Mutating a nanobody against the methyl-viologen-reducing hydrogenase delta subunit

The target was the methyl-viologen-reducing hydrogenase delta subunit from Bacillota: MNNQNSFEPKLVVFCCENSGLLAAEQAGKMQLCYPDRVDLIKLPCAGKIDVIYFLKALEKGADGAILLACHQENCRFLKGNSRAGQRVVQVKKMLKEIGIEEERVGIYYIAGNMGHEFVEIVRGMYDKLREMGPNPGKVIK

The starting nanobody, numbered sequentially along its chain, was: QVQLQESGGGLVQPGGSLRLSCAASGSVSSILVEGWYRQPPGKQREWVATIYKNGEIYYADSVKGRFAISRDNAKNTVYLQMNDLKPEDTAVYYCNAWQIGVFSWGQGTQVTVSS

A model of the two together, with the target as the first chain:
Amino acid sequence: MNNQNSFEPKLVVFCCENSGLLAAEQAGKMQLCYPDRVDLIKLPCAGKIDVIYFLKALEKGADGAILLACHQENCRFLKGNSRAGQRVVQVKKMLKEIGIEEERVGIYYIAGNMGHEFVEIVRGMYDKLREMGPNPGKVIK
Amino acid sequence: QVQLQESGGGLVQPGGSLRLSCAASGSVSSILVEGWYRQPPGKQREWVATIYKNGEIYYADSVKGRFAISRDNAKNTVYLQMNDLKPEDTAVYYCNAWQIGVFSWGQGTQVTVSS
Repeated sequence: MNNQNSFEPKLVVFCCENSGLLAAEQAGKMQLCYPDRVDLIKLPCAGKIDVIYFLKALEKGADGAILLACHQENCRFLKGNSRAGQRVVQVKKMLKEIGIEEERVGIYYIAGNMGHEFVEIVRGMYDKLREMGPNPGKVIK
Repeated sequence: QVQLQESGGGLVQPGGSLRLSCAASGSVSSILVEGWYRQPPGKQREWVATIYKNGEIYYADSVKGRFAISRDNAKNTVYLQMNDLKPEDTAVYYCNAWQIGVFSWGQGTQVTVSS
């Protein structure tokens, strides 16, 4: 009757609309493939990322969460990248304190015309999560 | 604060079976997740199977259908039953346990699948 669950990582990708989201759209237009269990979440800019967004994603069962942001030199909002990077560092510290692998979150910088790079980042993170195994923190209520 | 001790490794021919055990001691009541990992020769450690305190179980694709993880709560022991073993299953197998704030790891047990 019952089956053993196959582990397919769930990855949440926060996308800056001026870079990561455009790269994802280009990957779609180029018909590039990446795993089905990737949820893309639009942000107006990387500076709108909040520590709670990463934590909520992991709490709801994501195995990893990453932010795709503009390069600092190409960012319309000059301080957004720096602030976003600092928030990712803060999330990693919080994960380490509760014994969850800090590598489950990250930030990557990408231009909107980089559809292949989008797929490489997403596939690479998916593979990393497969090797890490399921997020132990989803047992916390 | 949890000590883990693996046992049950060894040499086996292809198609054979082994059962690994991971006995936990110390503050075992706070363990929320337990699992098995393996490190093949010359490769990095990779995840094999996980069992949650609530009974949910997950397997890596490479072992699904051949390996079974289980837990005996009375003995504070987690098992990995490995059937239909293949040469690519050769590795040092590690168990681990997660408590809020810390992973604990065992010392590893060697499994070699060779004719």

All structures and effects on binding were computed, not measured, and may be mistaken.

Trial 1. Y58E in the binder's CDR2 and F103R in its CDR3 together scored below the starting design. Neither design had a reliable placement on the target, so contacts could not explain the difference.

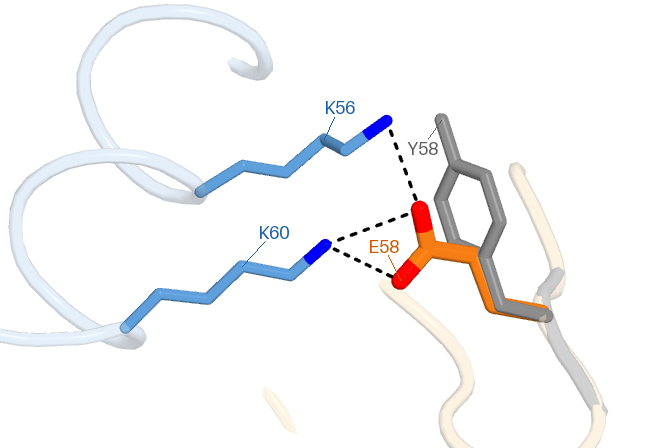
Y58E near target K56 and K60, with the old binder laid onto the new pose, the old side chain in gray, the new in orange and target residues in blue. These views use one predicted model apiece and draw its polar contacts as dashes; the description keeps to bonds found in a majority of the models.

Trial 2. The pair Y52Q (CDR2) and I100Y (CDR3) was predicted to weaken binding. One binder loop lost an aromatic ring and another gained one, but the pose stayed uncertain and the two effects could not be separated.

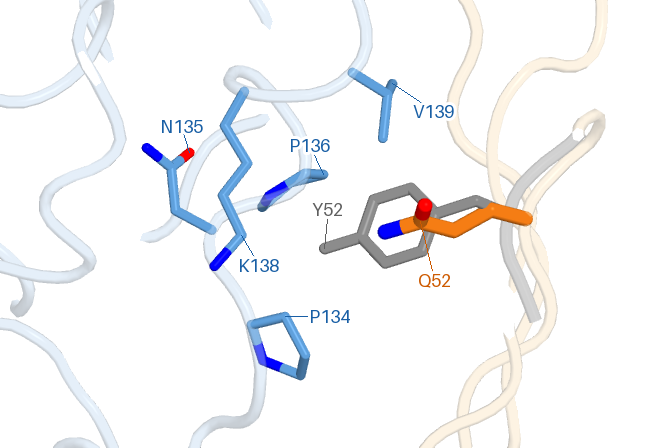
Y52Q with target P134, N135, P136, K138 and V139.

Trial 3. Y58G alone scored below the starting design. Glycine removes the ring and loosens the backbone; either could have mattered, but there was no dependable pose to consult.

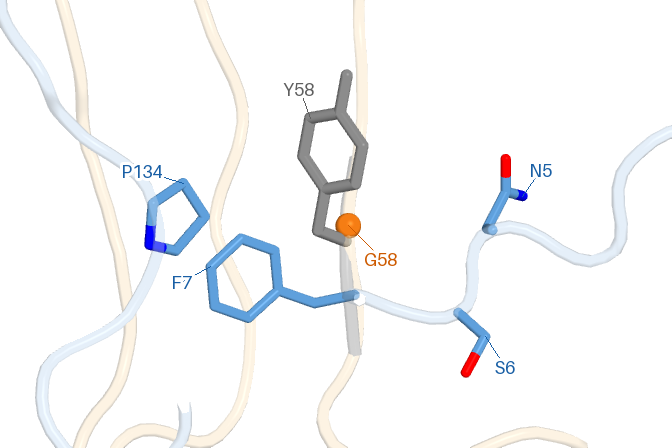
Y58G with target N5, S6, F7 and P134.

Trial 4. Y58T and Y59T were together predicted to weaken binding. Adjacent CDR2 aromatics became small polar residues, again without trustworthy contacts to interpret. The starting design remained the running best.

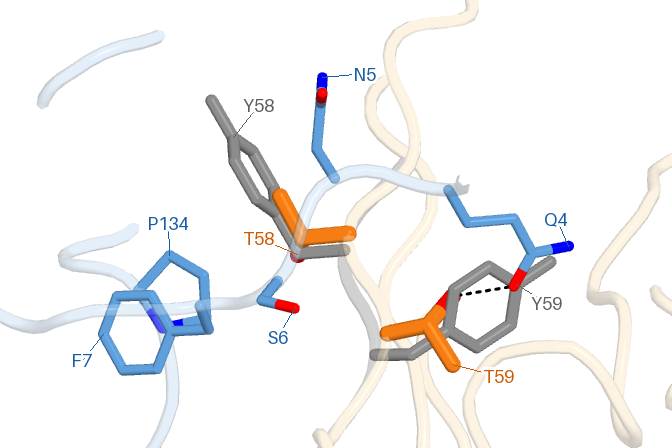
Y58T and Y59T with target Q4, N5, S6, F7 and P134.

Trial 5. With G101P and F103L in CDR3, the modelled interface improved, and both were carried forward. A well-defined pose emerged: L103 lay against target G99 and formed a backbone-to-backbone hydrogen bond with target I98, which P101 only grazed. Proline may have stiffened the loop, or leucine may have fitted better than phenylalanine; neither mutation was tested alone.

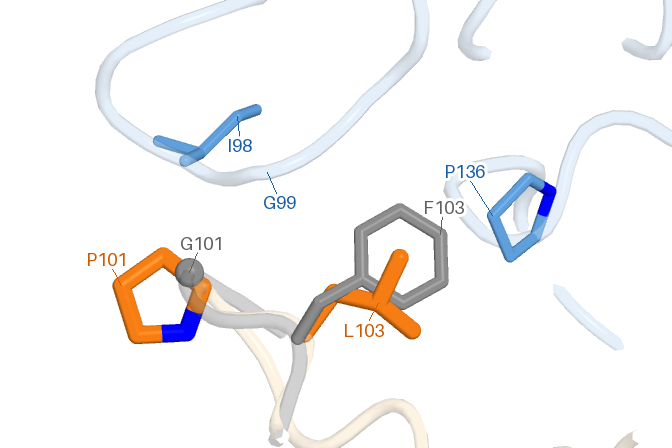
G101P and F103L with target I98, G99 and P136, the old binder laid onto the new pose.

Trial 6. I57D and Y59L in CDR2 scored about level with the running best and were not kept. Position 57 only brushed target N5, whether hydrophobic or charged. Y59 had rested on target Q4, whereas L59 packed against target N5 and hydrogen-bonded to it through the backbone. Loss of the bond between L103 and target I98 may have offset that gain.

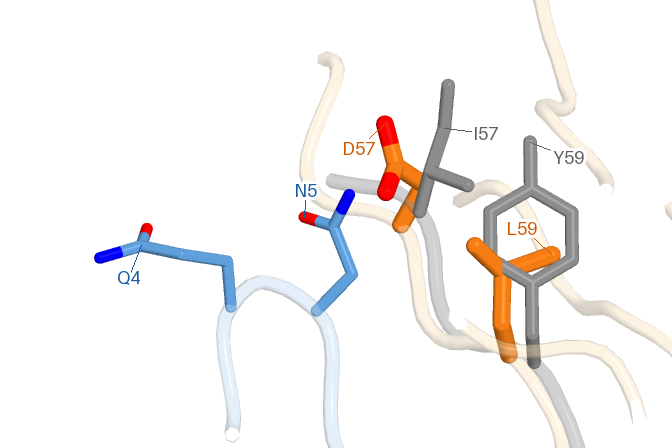
I57D and Y59L with target Q4 and N5.

Trial 7. V33Y in CDR1 was predicted to weaken binding greatly. Valine had lightly touched target P136 and I140, and with tyrosine the binder could no longer be placed reliably. Light contact apparently did not mean there was room for a large ring.

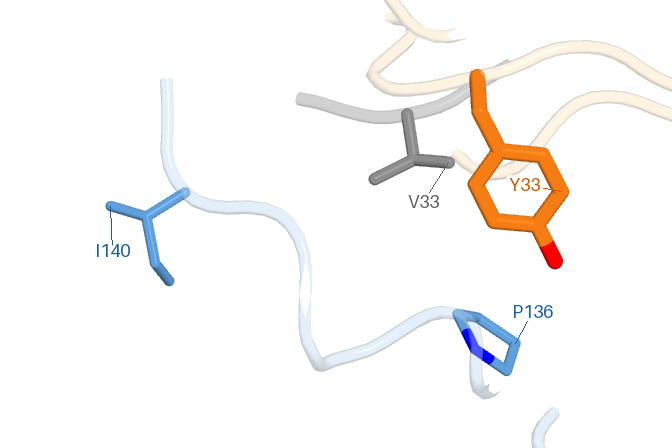
V33Y with target P136 and I140.

Trial 8. Combining E56Q and Y58F in CDR2 gave a design that scored below the running best. E56 had made no consistent target contact, while Y58 had packed against target N5, F7 and P134. The pose became uncertain, and this trial alone could not show which mutation was responsible.

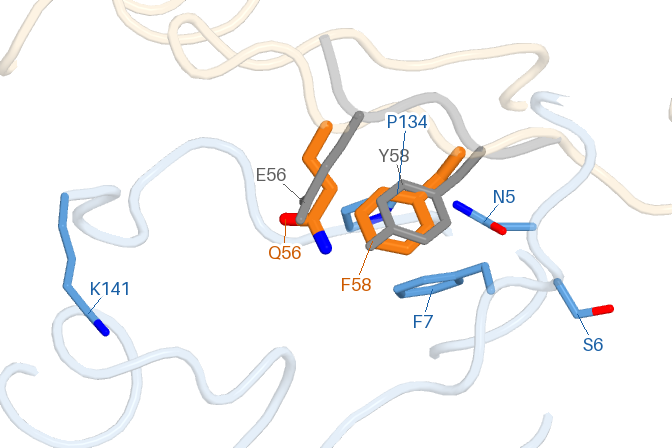
E56Q and Y58F with target N5, S6, F7, P134 and K141.

Trial 9. Y58F by itself left predicted binding about unchanged, and tyrosine was retained. Phenylalanine kept the packing against target N5, F7 and P134 and added S6, suggesting that the hydroxyl was dispensable. The decline in trial 8 therefore probably came from E56Q, alone or in combination, although the contacts did not show why.

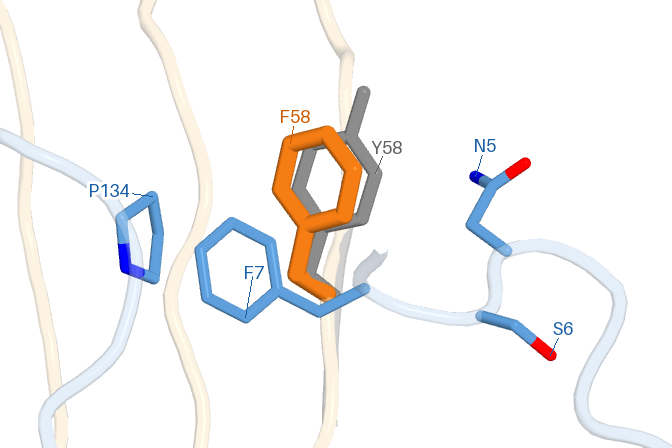
Y58F with target N5, S6, F7 and P134.

Trial 10. Y58N scored far below the running best. The ring that had lain against target N5, F7 and P134 was gone, and no reliable pose remained. Unlike phenylalanine, a small polar amide probably could not cover the nonpolar surfaces of F7 and P134.

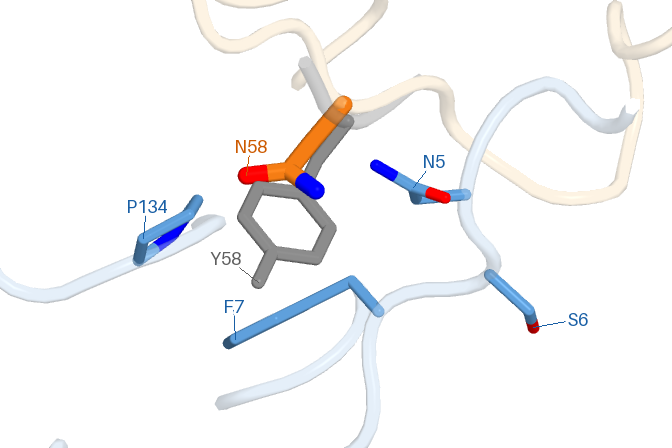
Y58N with target N5, S6, F7 and P134.

Trial 11. Y52E in CDR2 was predicted to strengthen binding greatly and joined the running best. Tyrosine had contacted target P134, K138 and I140. Glutamate lay against target V139 instead, and binder L32 gained packing against target V139, I140 and K141. Removing the ring may have let this stretch settle against CDR1. A negative charge may also have suited the nearby lysines, although no salt bridge appeared at E52.

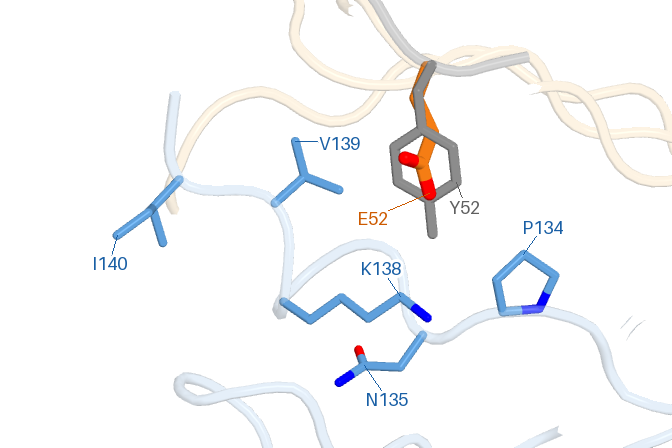
Y52E with target P134, N135, K138, V139 and I140.

Trial 12. After Y58V and L103N, the modelled interface deteriorated sharply. Valine touched target N5 and P134 but lost tyrosine's contact with F7. N103 stayed against target G99 and hydrogen-bonded to its backbone, giving up the bond to target I98. Binder L32 and T50 also lost packing. New hydrogen bonds from binder W47 and W98 apparently could not make up for these losses.

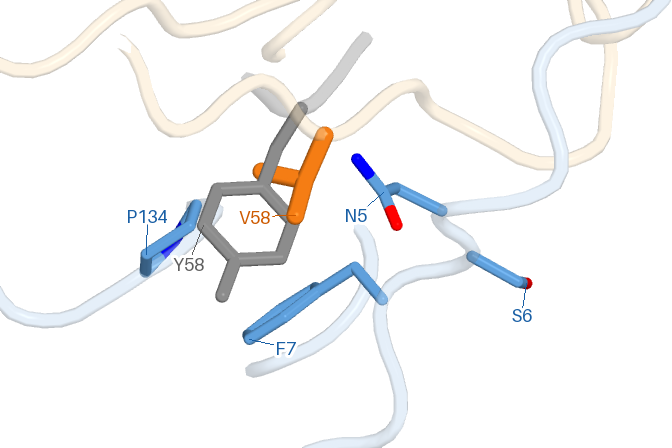
Y58V with target N5, S6, F7 and P134.

Trial 13. L32Y in CDR1 scored below the running best. Leucine had packed along target V139, I140 and K141, whereas tyrosine merely grazed I140. Binder E52 gained a salt bridge with target K138, but both it and binder V33 lost contact with target V139. The larger ring seemed to disturb a fit worth more than the new charge pair.

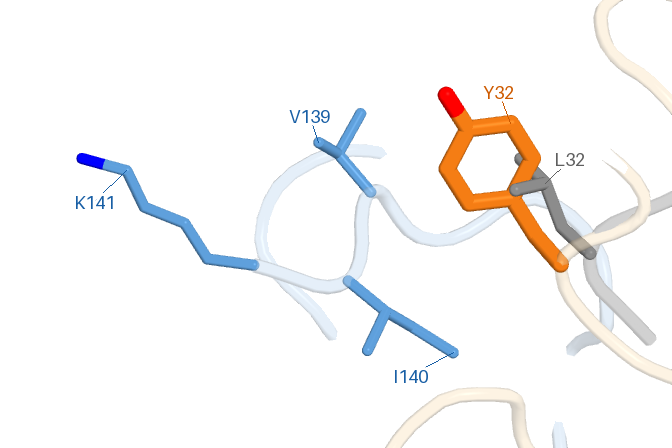
L32Y with target V139, I140 and K141.

Trial 14. Together, L32F and E52R were predicted to weaken binding severely. Both original residues had contacted target V139, and the mutant had no dependable pose. A ring at 32 may again have fitted poorly, and arginine may have been repelled by target K138 and K141, but their shares could not be separated.

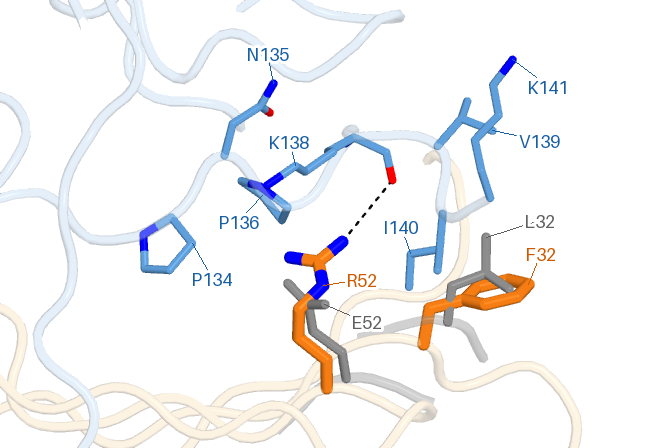
L32F and E52R with target residues including P134, K138, V139, I140 and K141.

Trial 15. S30G in CDR1 and L103M in CDR3 scored above the running best, and both were kept. Position 30 had no consistent target contact before or after. Methionine preserved the backbone bond to target I98 and the packing against G99, and also reached target P136. Binder Y59 and W98 gained contacts with target Q4 and I98, respectively. The longer, flexible side chain offered a plausible explanation, though glycine could have helped indirectly.

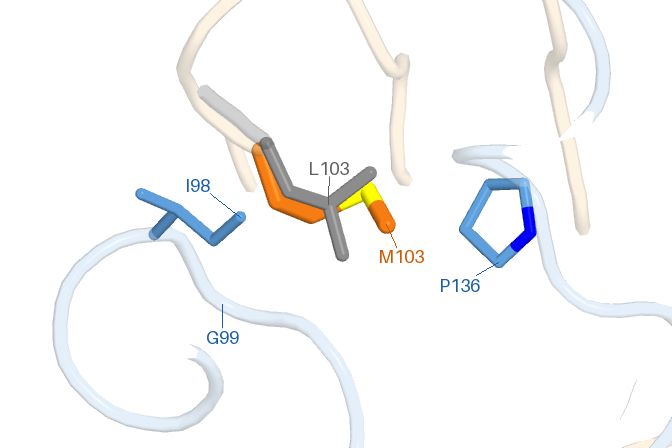
L103M with target I98, G99 and P136.

Trial 16. With Y58E and the reversion P101G, the modelled interface deteriorated greatly. E58 traded packing against target N5, F7 and P134 for a salt bridge with target K138. G101 formed a backbone hydrogen bond with target I98, which proline had only brushed. Other hydrogen bonds appeared too, but binder T50 lost target P134, and binder W98 lost its packing against target I98 and its bond to target P136. As in trial 12, added polar contacts seemed a poor exchange for packing.

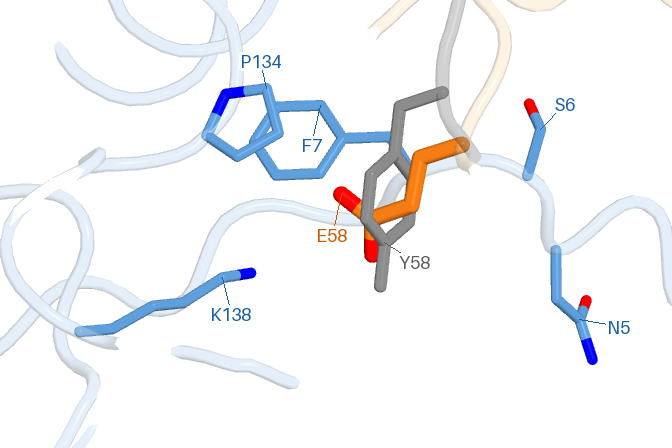
Y58E with target N5, S6, F7, P134 and K138.

Trial 17. The design carrying Y58W and M103K scored far below the running best. Its placement was too uncertain to assign contacts. Tryptophan may have been too bulky for tyrosine's site beside target F7 and P134, or charged lysine unsuited to methionine's site on target G99 and P136.

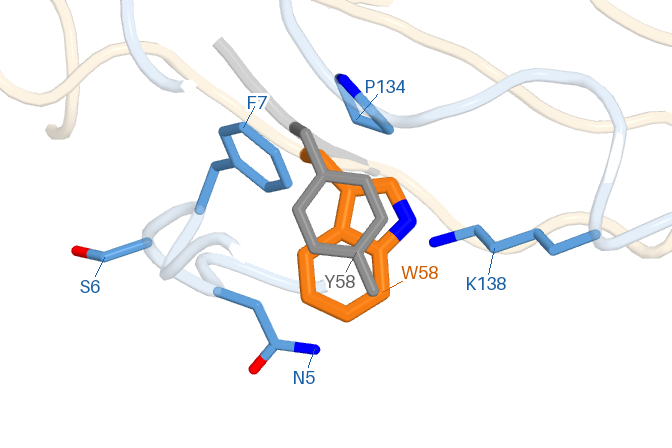
Y58W with target N5, S6, F7, P134 and K138.

The overall best design came from trial 15. It carried S30G, Y52E, G101P and F103M relative to the start, scored far above it, and had a confidently predicted interface.

Its sequence was: QVQLQESGGGLVQPGGSLRLSCAASGSVSGILVEGWYRQPPGKQREWVATIEKNGEIYYADSVKGRFAISRDNAKNTVYLQMNDLKPEDTAVYYCNAWQIPVMSWGQGTQVTVSS

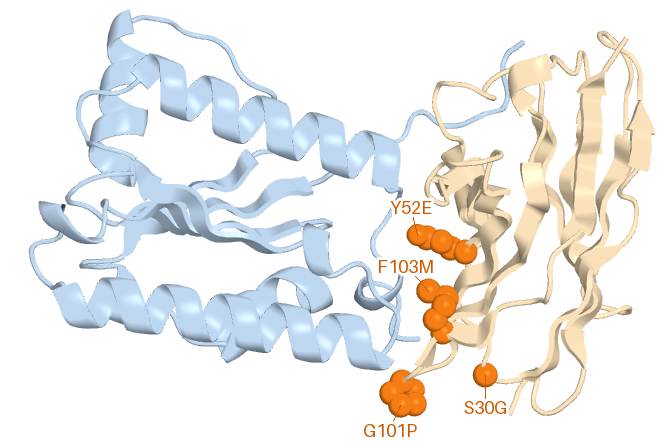
The whole final complex, with the target in pale blue, the binder in pale orange and the side chains that differ from the start as orange spheres.

The predictions favored a binder that packed closely along target P134 to V139 and against nearby F7. At binder position 58 they preferred tyrosine or phenylalanine, lying against target N5, F7 and P134, with binder W47 and T50 also covering P134. Around target V139 they favored aliphatic side chains at binder 32 and 33 and glutamate at 52, the only mutation to give an improvement on its own. In CDR3, the best model had W98 against target I98, I100, P136 and G137, and a flexible, nonpolar methionine at 103 against target G99 and P136, its backbone bonded to target I98. Binder G30 and P101 accompanied gains, but their own contributions were never isolated.

Polar contacts completed the modelled interface, including binder E56 with target N5, framework K64 with target S6, and a salt bridge from framework D61 to target R130, though no framework position was varied. The predictions argued against small or charged residues at binder 58 and aromatic rings at 32 or 33. Less firmly, because the mutations came in pairs, they disfavored tryptophan at 58, arginine at 52, glutamine at 56, and polar or charged residues at 103. Designs that gained hydrogen bonds or salt bridges while giving up the central packing consistently scored below the running best.